# A helical minibinder against a Bacteroidia CpXC protein

The starting design was a 91-residue minibinder that laid two helices against a CpXC domain-containing protein from Bacteroidia.

Target sequence: MYSNFICPKCRNALNVDRHVVFIVEKAEGTRGLLLMSAELGDYSIRNNPQIEIEEGERLEFYCPLCQTRLNVHYHPNLVRVLMVDEQDVESQVLFSRIVGQKSTYLIRDGKVEPFGFESSAYLDALM

Starting binder: GKEKLKKIFEEMFKIMEEFAKLYRKVDEDADNEKFKKLKKKANKFLMKMLYYALKFFISDDPDDEEFENKFEMAKEIAEEALKKLEKEEKQ

A model of the two together, with the target as the first chain:
Amino acid sequence: MYSNFICPKCRNALNVDRHVVFIVEKAEGTRGLLLMSAELGDYSIRNNPQIEIEEGERLEFYCPLCQTRLNVHYHPNLVRVLMVDEQDVESQVLFSRIVGQKSTYLIRDGKVEPFGFESSAYLDALM
Amino acid sequence: GKEKLKKIFEEMFKIMEEFAKLYRKVDEDADNEKFKKLKKKANKFLMKMLYYALKFFISDDPDDEEFENKFEMAKEIAEEALKKLEKEEKQ
Repeated sequence: MYSNFICPKCRNALNVDRHVVFIVEKAEGTRGLLLMSAELGDYSIRNNPQIEIEEGERLEFYCPLCQTRLNVHYHPNLVRVLMVDEQDVESQVLFSRIVGQKSTYLIRDGKVEPFGFESSAYLDALM
Repeated sequence: GKEKLKKIFEEMFKIMEEFAKLYRKVDEDADNEKFKKLKKKANKFLMKMLYYALKFFISDDPDDEEFENKFEMAKEIAEEALKKLEKEEKQ
């Protein structure tokens, strides 16, 4: 089962089937598409062949449609999108922009639900 | 195979960048209802273009003509939508 993900600025859906699609940019300016799983806790990724992405790499994340930067102001390593479940309940989803970090946070009604083996990494920043 | 996929992503990124440049110039709260309607339509075709490029990539069949042809059709429609948006922005 996978959820629908939405850009927090333009509110367009970011899903292609079970994938959530982002534009990513490496530090040297090379850009590509990164596909992440729409299933929370699944950290598999795919990227287009022109961009090589390495574990530990810190990427810039952008909406593929409006190209707004998806970083949050309160932590340099967190990216924010919106998620809508089957009951049309909207939540914030935060995840690490560092490749290979398995830390995801679902925020709903002011409560934080962490996912992933490395989810303790950013909990203090989220309270 | 690989050359087709590389070309598809290069063309897609070029078009997406042109849309992004235009959208960054335009005040979302502007009173231009015609521009707002064209933008919604353009975003639909942008998403279709993205969808077919990714389905071609994901399928592991780099010679799948069906997805390539659908990508090209969506790309052409997206390019025409871009021209209409640029014309409307300047009015």

Helix 1 ran from the target's Pro49 across the strand residues Leu33 and Ile23 to Gln67, with binder Glu17 forming a salt bridge to target Arg31. Helix 2 covered the target's Leu65, Val16, Val21 and Leu35, and binder Lys55 paired with target Asp17.

All structures and binding effects here came from prediction, not from laboratory measurement. Each mutant was built on the working design, meaning the best one up to that point.

## The edges of the interface

The first mutant changed alanine 20 to threonine, arginine 24 to alanine and asparagine 43 to tyrosine. It was predicted to bind less tightly than the working design. Ala20 had rested on target Gln67, while Arg24 and Asn43 had grazed the target's Gln67 and Asn12, respectively. The mutant could not be placed reliably, and no single substitution could be blamed.

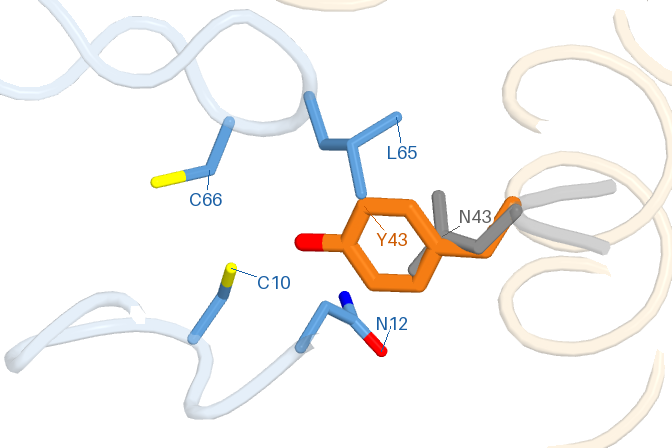
Asparagine 43 to tyrosine near target Cys10, Asn12, Leu65 and Cys66, with the old side chain gray, the new one orange and the target's residues blue. These views use one predicted model apiece and draw its polar contacts as dashes; a bond that most other predictions lack is treated as absent in the text.

With leucine 5 changed to glycine, the binder was predicted to perform on a par with the working design. Leu5, early in helix 1, had leaned on target Pro49, whereas glycine only brushed Gln50. Nearby contacts reshuffled, suggesting that the leucine was dispensable.

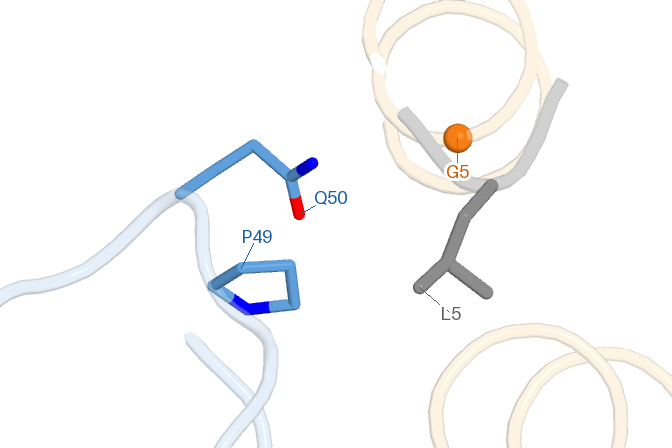
Leucine 5 to glycine, beside target Pro49 and Gln50.

For glutamate 17 to serine, the computed outcome was flat. The salt bridge to target Arg31 disappeared and serine scarcely reached Gln67, but binder Phe13 gained contact with Arg31. Either that compensated, or the flexible glutamate had contributed little.

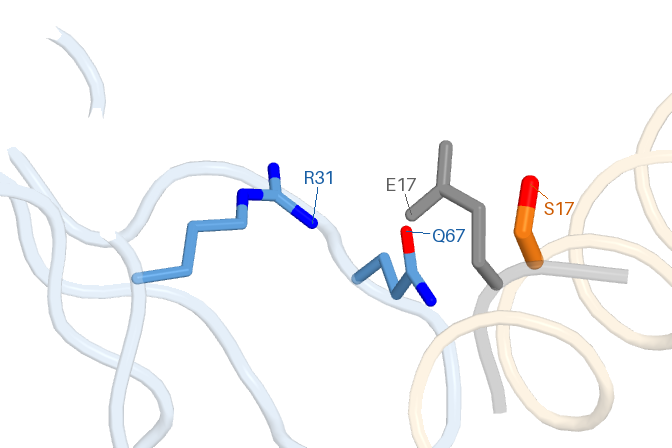
Glutamate 17 to serine, with target Arg31 and Gln67.

Taken alone, asparagine 43 to alanine was expected to tighten binding, and it entered the working design. This helix 2 position went from grazing target Asn12 to grazing both Asn12 and Leu65. Binder Phe19 now met target Leu65 and binder Tyr23 met the target's Cys10 and Cys66, although binder Leu50 left Pro64. The smaller, helix-favoring side chain may have let its neighbors settle against these loops.

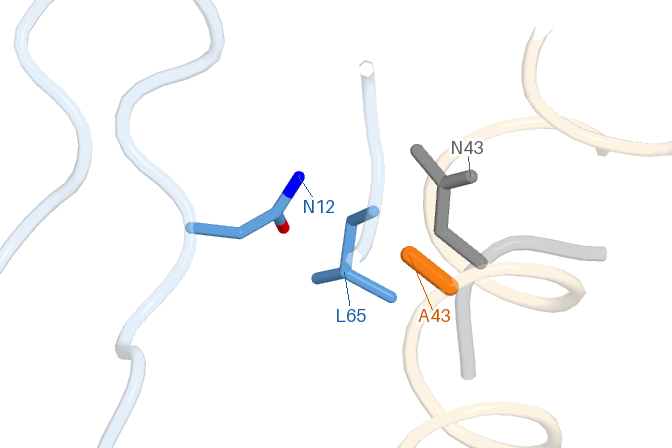
Asparagine 43 to alanine, near target Asn12 and Leu65.

## Along helix 1

The glutamate 17 to aspartate form was predicted to outperform the working design and was carried forward. With Ala43 in place, Glu17 had made only glancing contact with the target's Arg31 and Gln67. Aspartate formed a salt bridge to the first and a hydrogen bond to the second, while binder Phe13 gained contact with Arg31. The shorter side chain probably held its charge in a better spot.

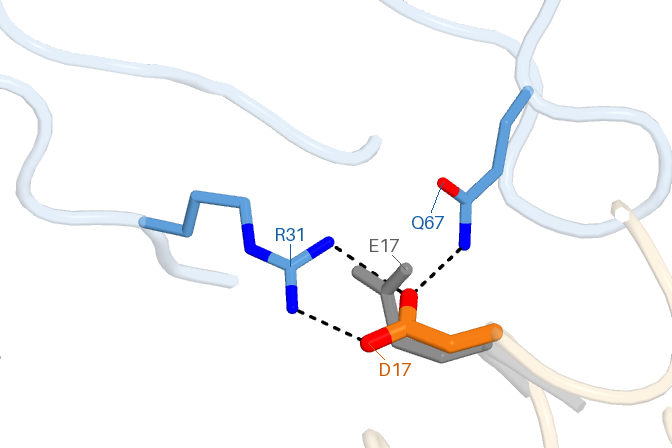
Glutamate 17 to aspartate, with target Arg31 and Gln67.

Lysine 6 to phenylalanine made no real difference to computed binding. Both side chains lay against target Gln50, and binder Leu5 gained a backbone hydrogen bond to that residue. A polar loop residue presumably offered an aromatic ring little to bury.

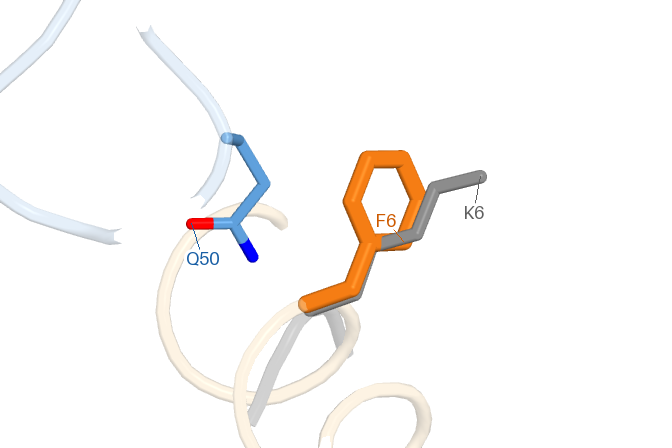
Lysine 6 to phenylalanine, beside target Gln50.

The leucine 5 to phenylalanine mutant was expected to bind about as tightly as the working design. Leu5 by now only skimmed the target's Pro49 and Gln50, and the ring sat more fully on Pro49. With glycine also neutral, this position looked indifferent to size.

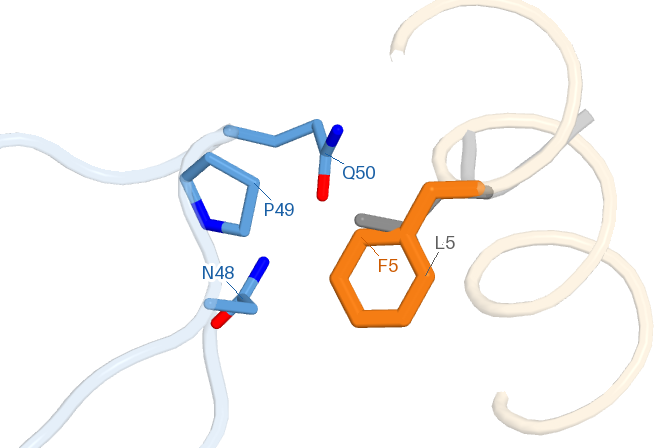
Leucine 5 to phenylalanine, near target Asn48, Pro49 and Gln50.

Changing alanine 20 to phenylalanine gave a form predicted to perform worse than the working design. The ring touched the same target residues as alanine, Cys66 and Gln67, and distant binder Phe57 gained contacts with target Arg46. No lost contact explained the decline, though extra bulk may have disturbed a close fit.

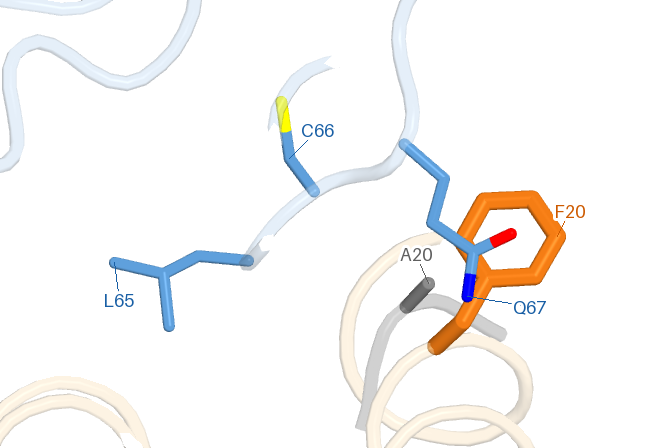
Alanine 20 to phenylalanine, facing target Leu65, Cys66 and Gln67.

For alanine 20 to tryptophan, the computed outcome was strongly negative. Tryptophan kept target Gln67 but lost Cys66, and target Pro64 traded contact with binder Met16 for binder Leu50. The penalty grew with ring size, suggesting that this loop left little room.

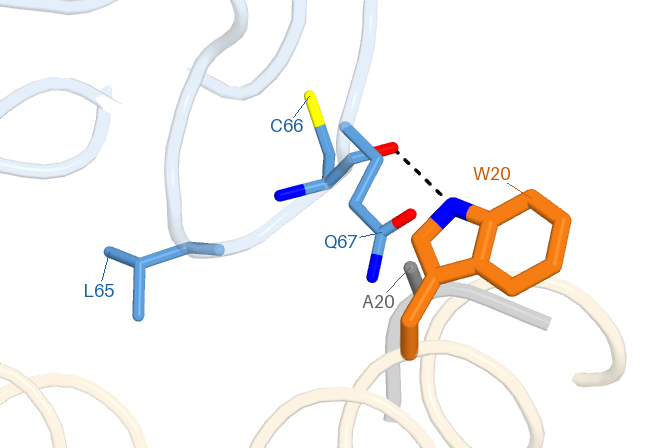
Alanine 20 to tryptophan, facing target Leu65, Cys66 and Gln67.

## The charged pairs

On its own, binder aspartate 17 to arginine was predicted to weaken binding. The salt bridge to target Arg31 and the hydrogen bond to Gln67 both vanished, leaving a faint touch on Gln67, and binder Phe13 lost Arg31 too. Since uncharged serine had been tolerated earlier, repulsion between the arginines was a plausible contributor.

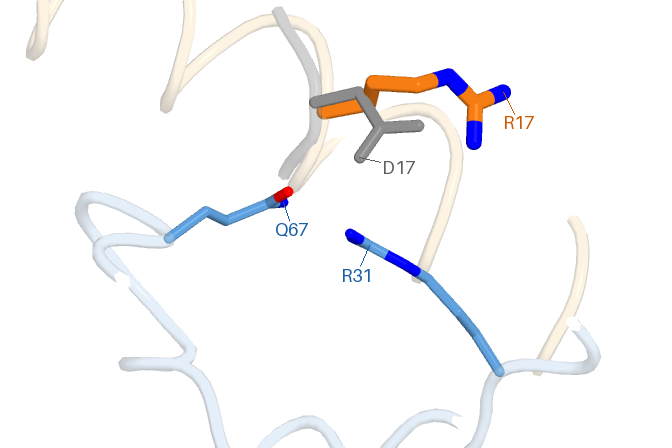
Binder aspartate 17 to arginine, with target Arg31 and Gln67.

The tyrosine 51 to lysine form was predicted to beat the working design and replaced it. Tyr51, on helix 2, had lain against target Val16. Lysine kept that contact and added a salt bridge to the target's Asp17. Its hydrocarbon stem and charged tip apparently suited a hydrophobic residue next to an acidic one.

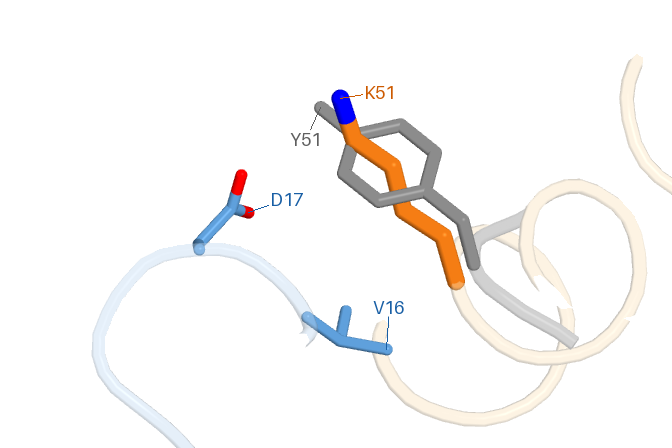
Tyrosine 51 to lysine, beside target Val16 and Asp17.

## The middle of helix 1 and its neighbors

Leucine 22 to valine left computed binding about level. Neither side chain made consistent contact with the target. Binder Tyr23 lost its hydrogen bond to the backbone of target Cys10, at no apparent cost.

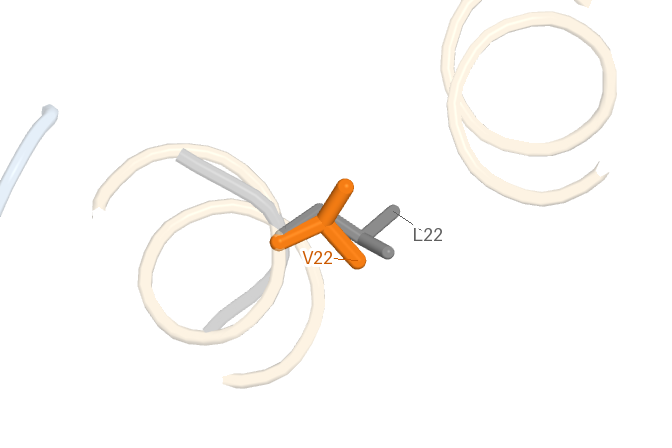
Leucine 22 to valine, with no target residue close enough to draw.

The methionine 16 to histidine mutant was predicted to bind far less tightly than the working design. Met16 had nestled against the target's Ile23 and Pro64. Histidine kept Ile23 and the backbone hydrogen bond to Gln67, packed against Gln67, and hydrogen-bonded to the Pro64 backbone. However, binder Ala20 left Cys66, binder Tyr23 lost its Cys10 bond, and the Lys51 salt bridge to the target broke. A rigid, polar ring probably fitted this hydrophobic spot poorly, despite its extra hydrogen bond.

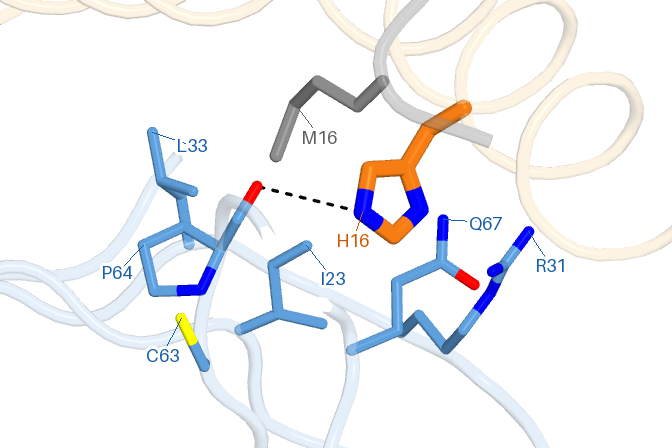
Methionine 16 to histidine, among target Ile23, Arg31, Leu33, Cys63, Pro64 and Gln67.

With phenylalanine 19 changed to aspartate, the binder was predicted to perform far worse. Phe19 had covered target Leu65, which aspartate hardly reached. Binder Tyr23 and Arg24 lost their hydrogen bonds to the backbones of target Cys10 and Cys66, though binder Leu50 gained Leu33. Replacing hydrophobic cover with a charge likely loosened this patch.

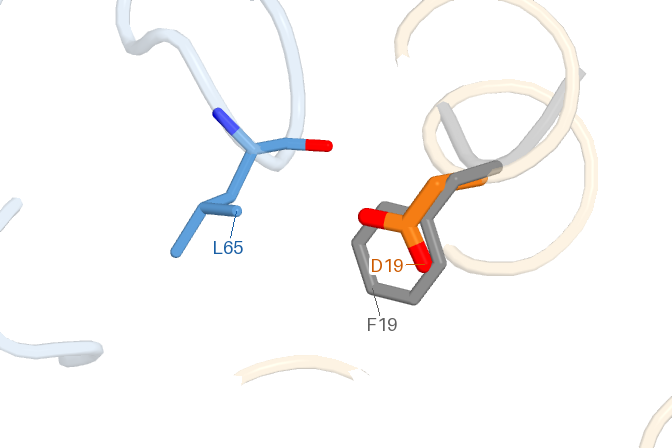
Phenylalanine 19 to aspartate, beside target Leu65.

The computed effect of phenylalanine 13 to leucine was negligible. The ring had spanned the target's Ile23, Arg31, Gly32 and Leu33, while leucine retained only Arg31. Binder Leu50 picked up Leu33, perhaps offsetting the loss.

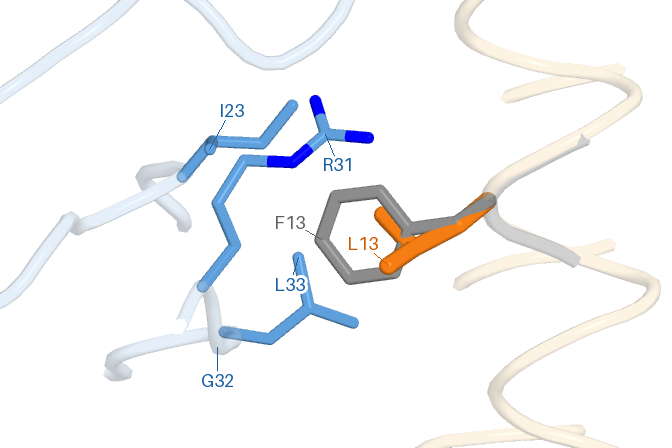
Phenylalanine 13 to leucine, near target Ile23, Arg31, Gly32 and Leu33.

Taken alone, tyrosine 23 to threonine was expected to leave binding about the same. Tyr23 had touched the target's Cys10 and Cys66 and hydrogen-bonded to the Cys10 backbone, whereas threonine made no lasting contact. Those interactions seemed to be optional.

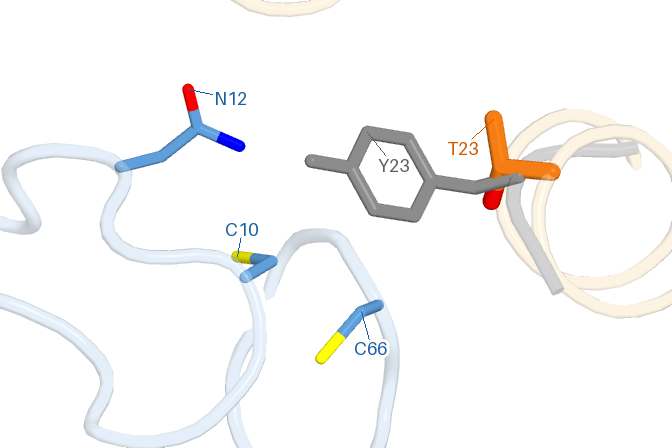
Tyrosine 23 to threonine, near target Cys10, Asn12 and Cys66.

## Around the target's Arg46 to Pro49

The next mutant combined phenylalanine 9 to tyrosine, leucine 54 to phenylalanine and phenylalanine 57 to glutamine. It was predicted to outperform the working design and was kept. Position 9 stayed on target Asn48 and exchanged Gly32 for Leu33. Position 54 kept target Leu35 but swapped Val21 and Leu33 for His19 and Arg46. Position 57 left target Asn48, meeting Pro49 and hydrogen-bonding to the Asn47 backbone. Binder Ala43 and Leu50 packed against Leu65 and Leu33, respectively, while Tyr23 lost its Cys10 bond. A broader ring across the strands and an amide beside available backbone both made chemical sense, but no substitution could be credited individually.

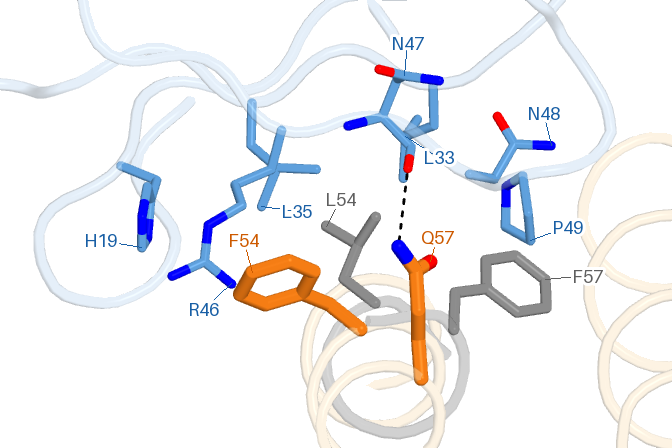
Leucine 54 to phenylalanine and phenylalanine 57 to glutamine, with target His19, Leu33, Leu35 and Arg46 through Pro49.

## What this target wants

That last mutant was the best overall, with a confidently modelled interface and far better predicted binding than the start. It carried the new residues Tyr9, Asp17, Ala43, Lys51, Phe54 and Gln57.

Final binder: GKEKLKKIYEEMFKIMDEFAKLYRKVDEDADNEKFKKLKKKAAKFLMKMLKYAFKFQISDDPDDEEFENKFEMAKEIAEEALKKLEKEEKQ

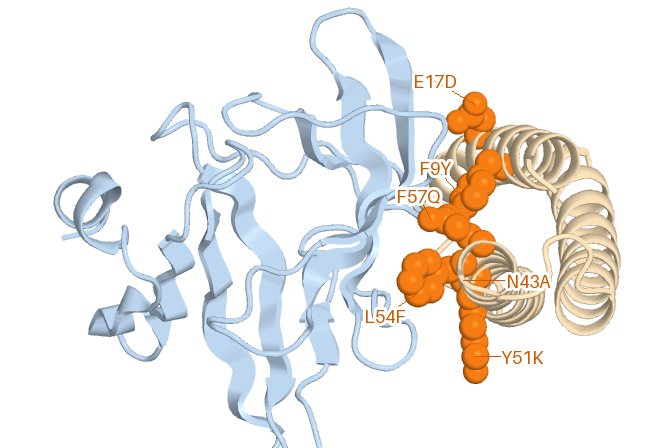
The final complex, with the target pale blue, the binder pale orange and side chains that differ from the start as orange spheres.

The predictions favored hydrophobic binder residues over the target's Ile23, Pro64 and Leu65, especially Met16 and Phe19, with small alanines at binder positions 20 and 43. They also favored complementary charges: aspartate at binder position 17 facing Arg31 and Gln67, and lysine at 51 facing the target's Val16 and Asp17. Tyr9, Phe54 and Gln57 were favored as a set, while binder positions 5, 6, 13, 22 and 23 tolerated the substitutions tried.

The predictions argued against large rings at binder position 20, a positive charge at 17, and polar replacements such as histidine at 16 or aspartate at 19.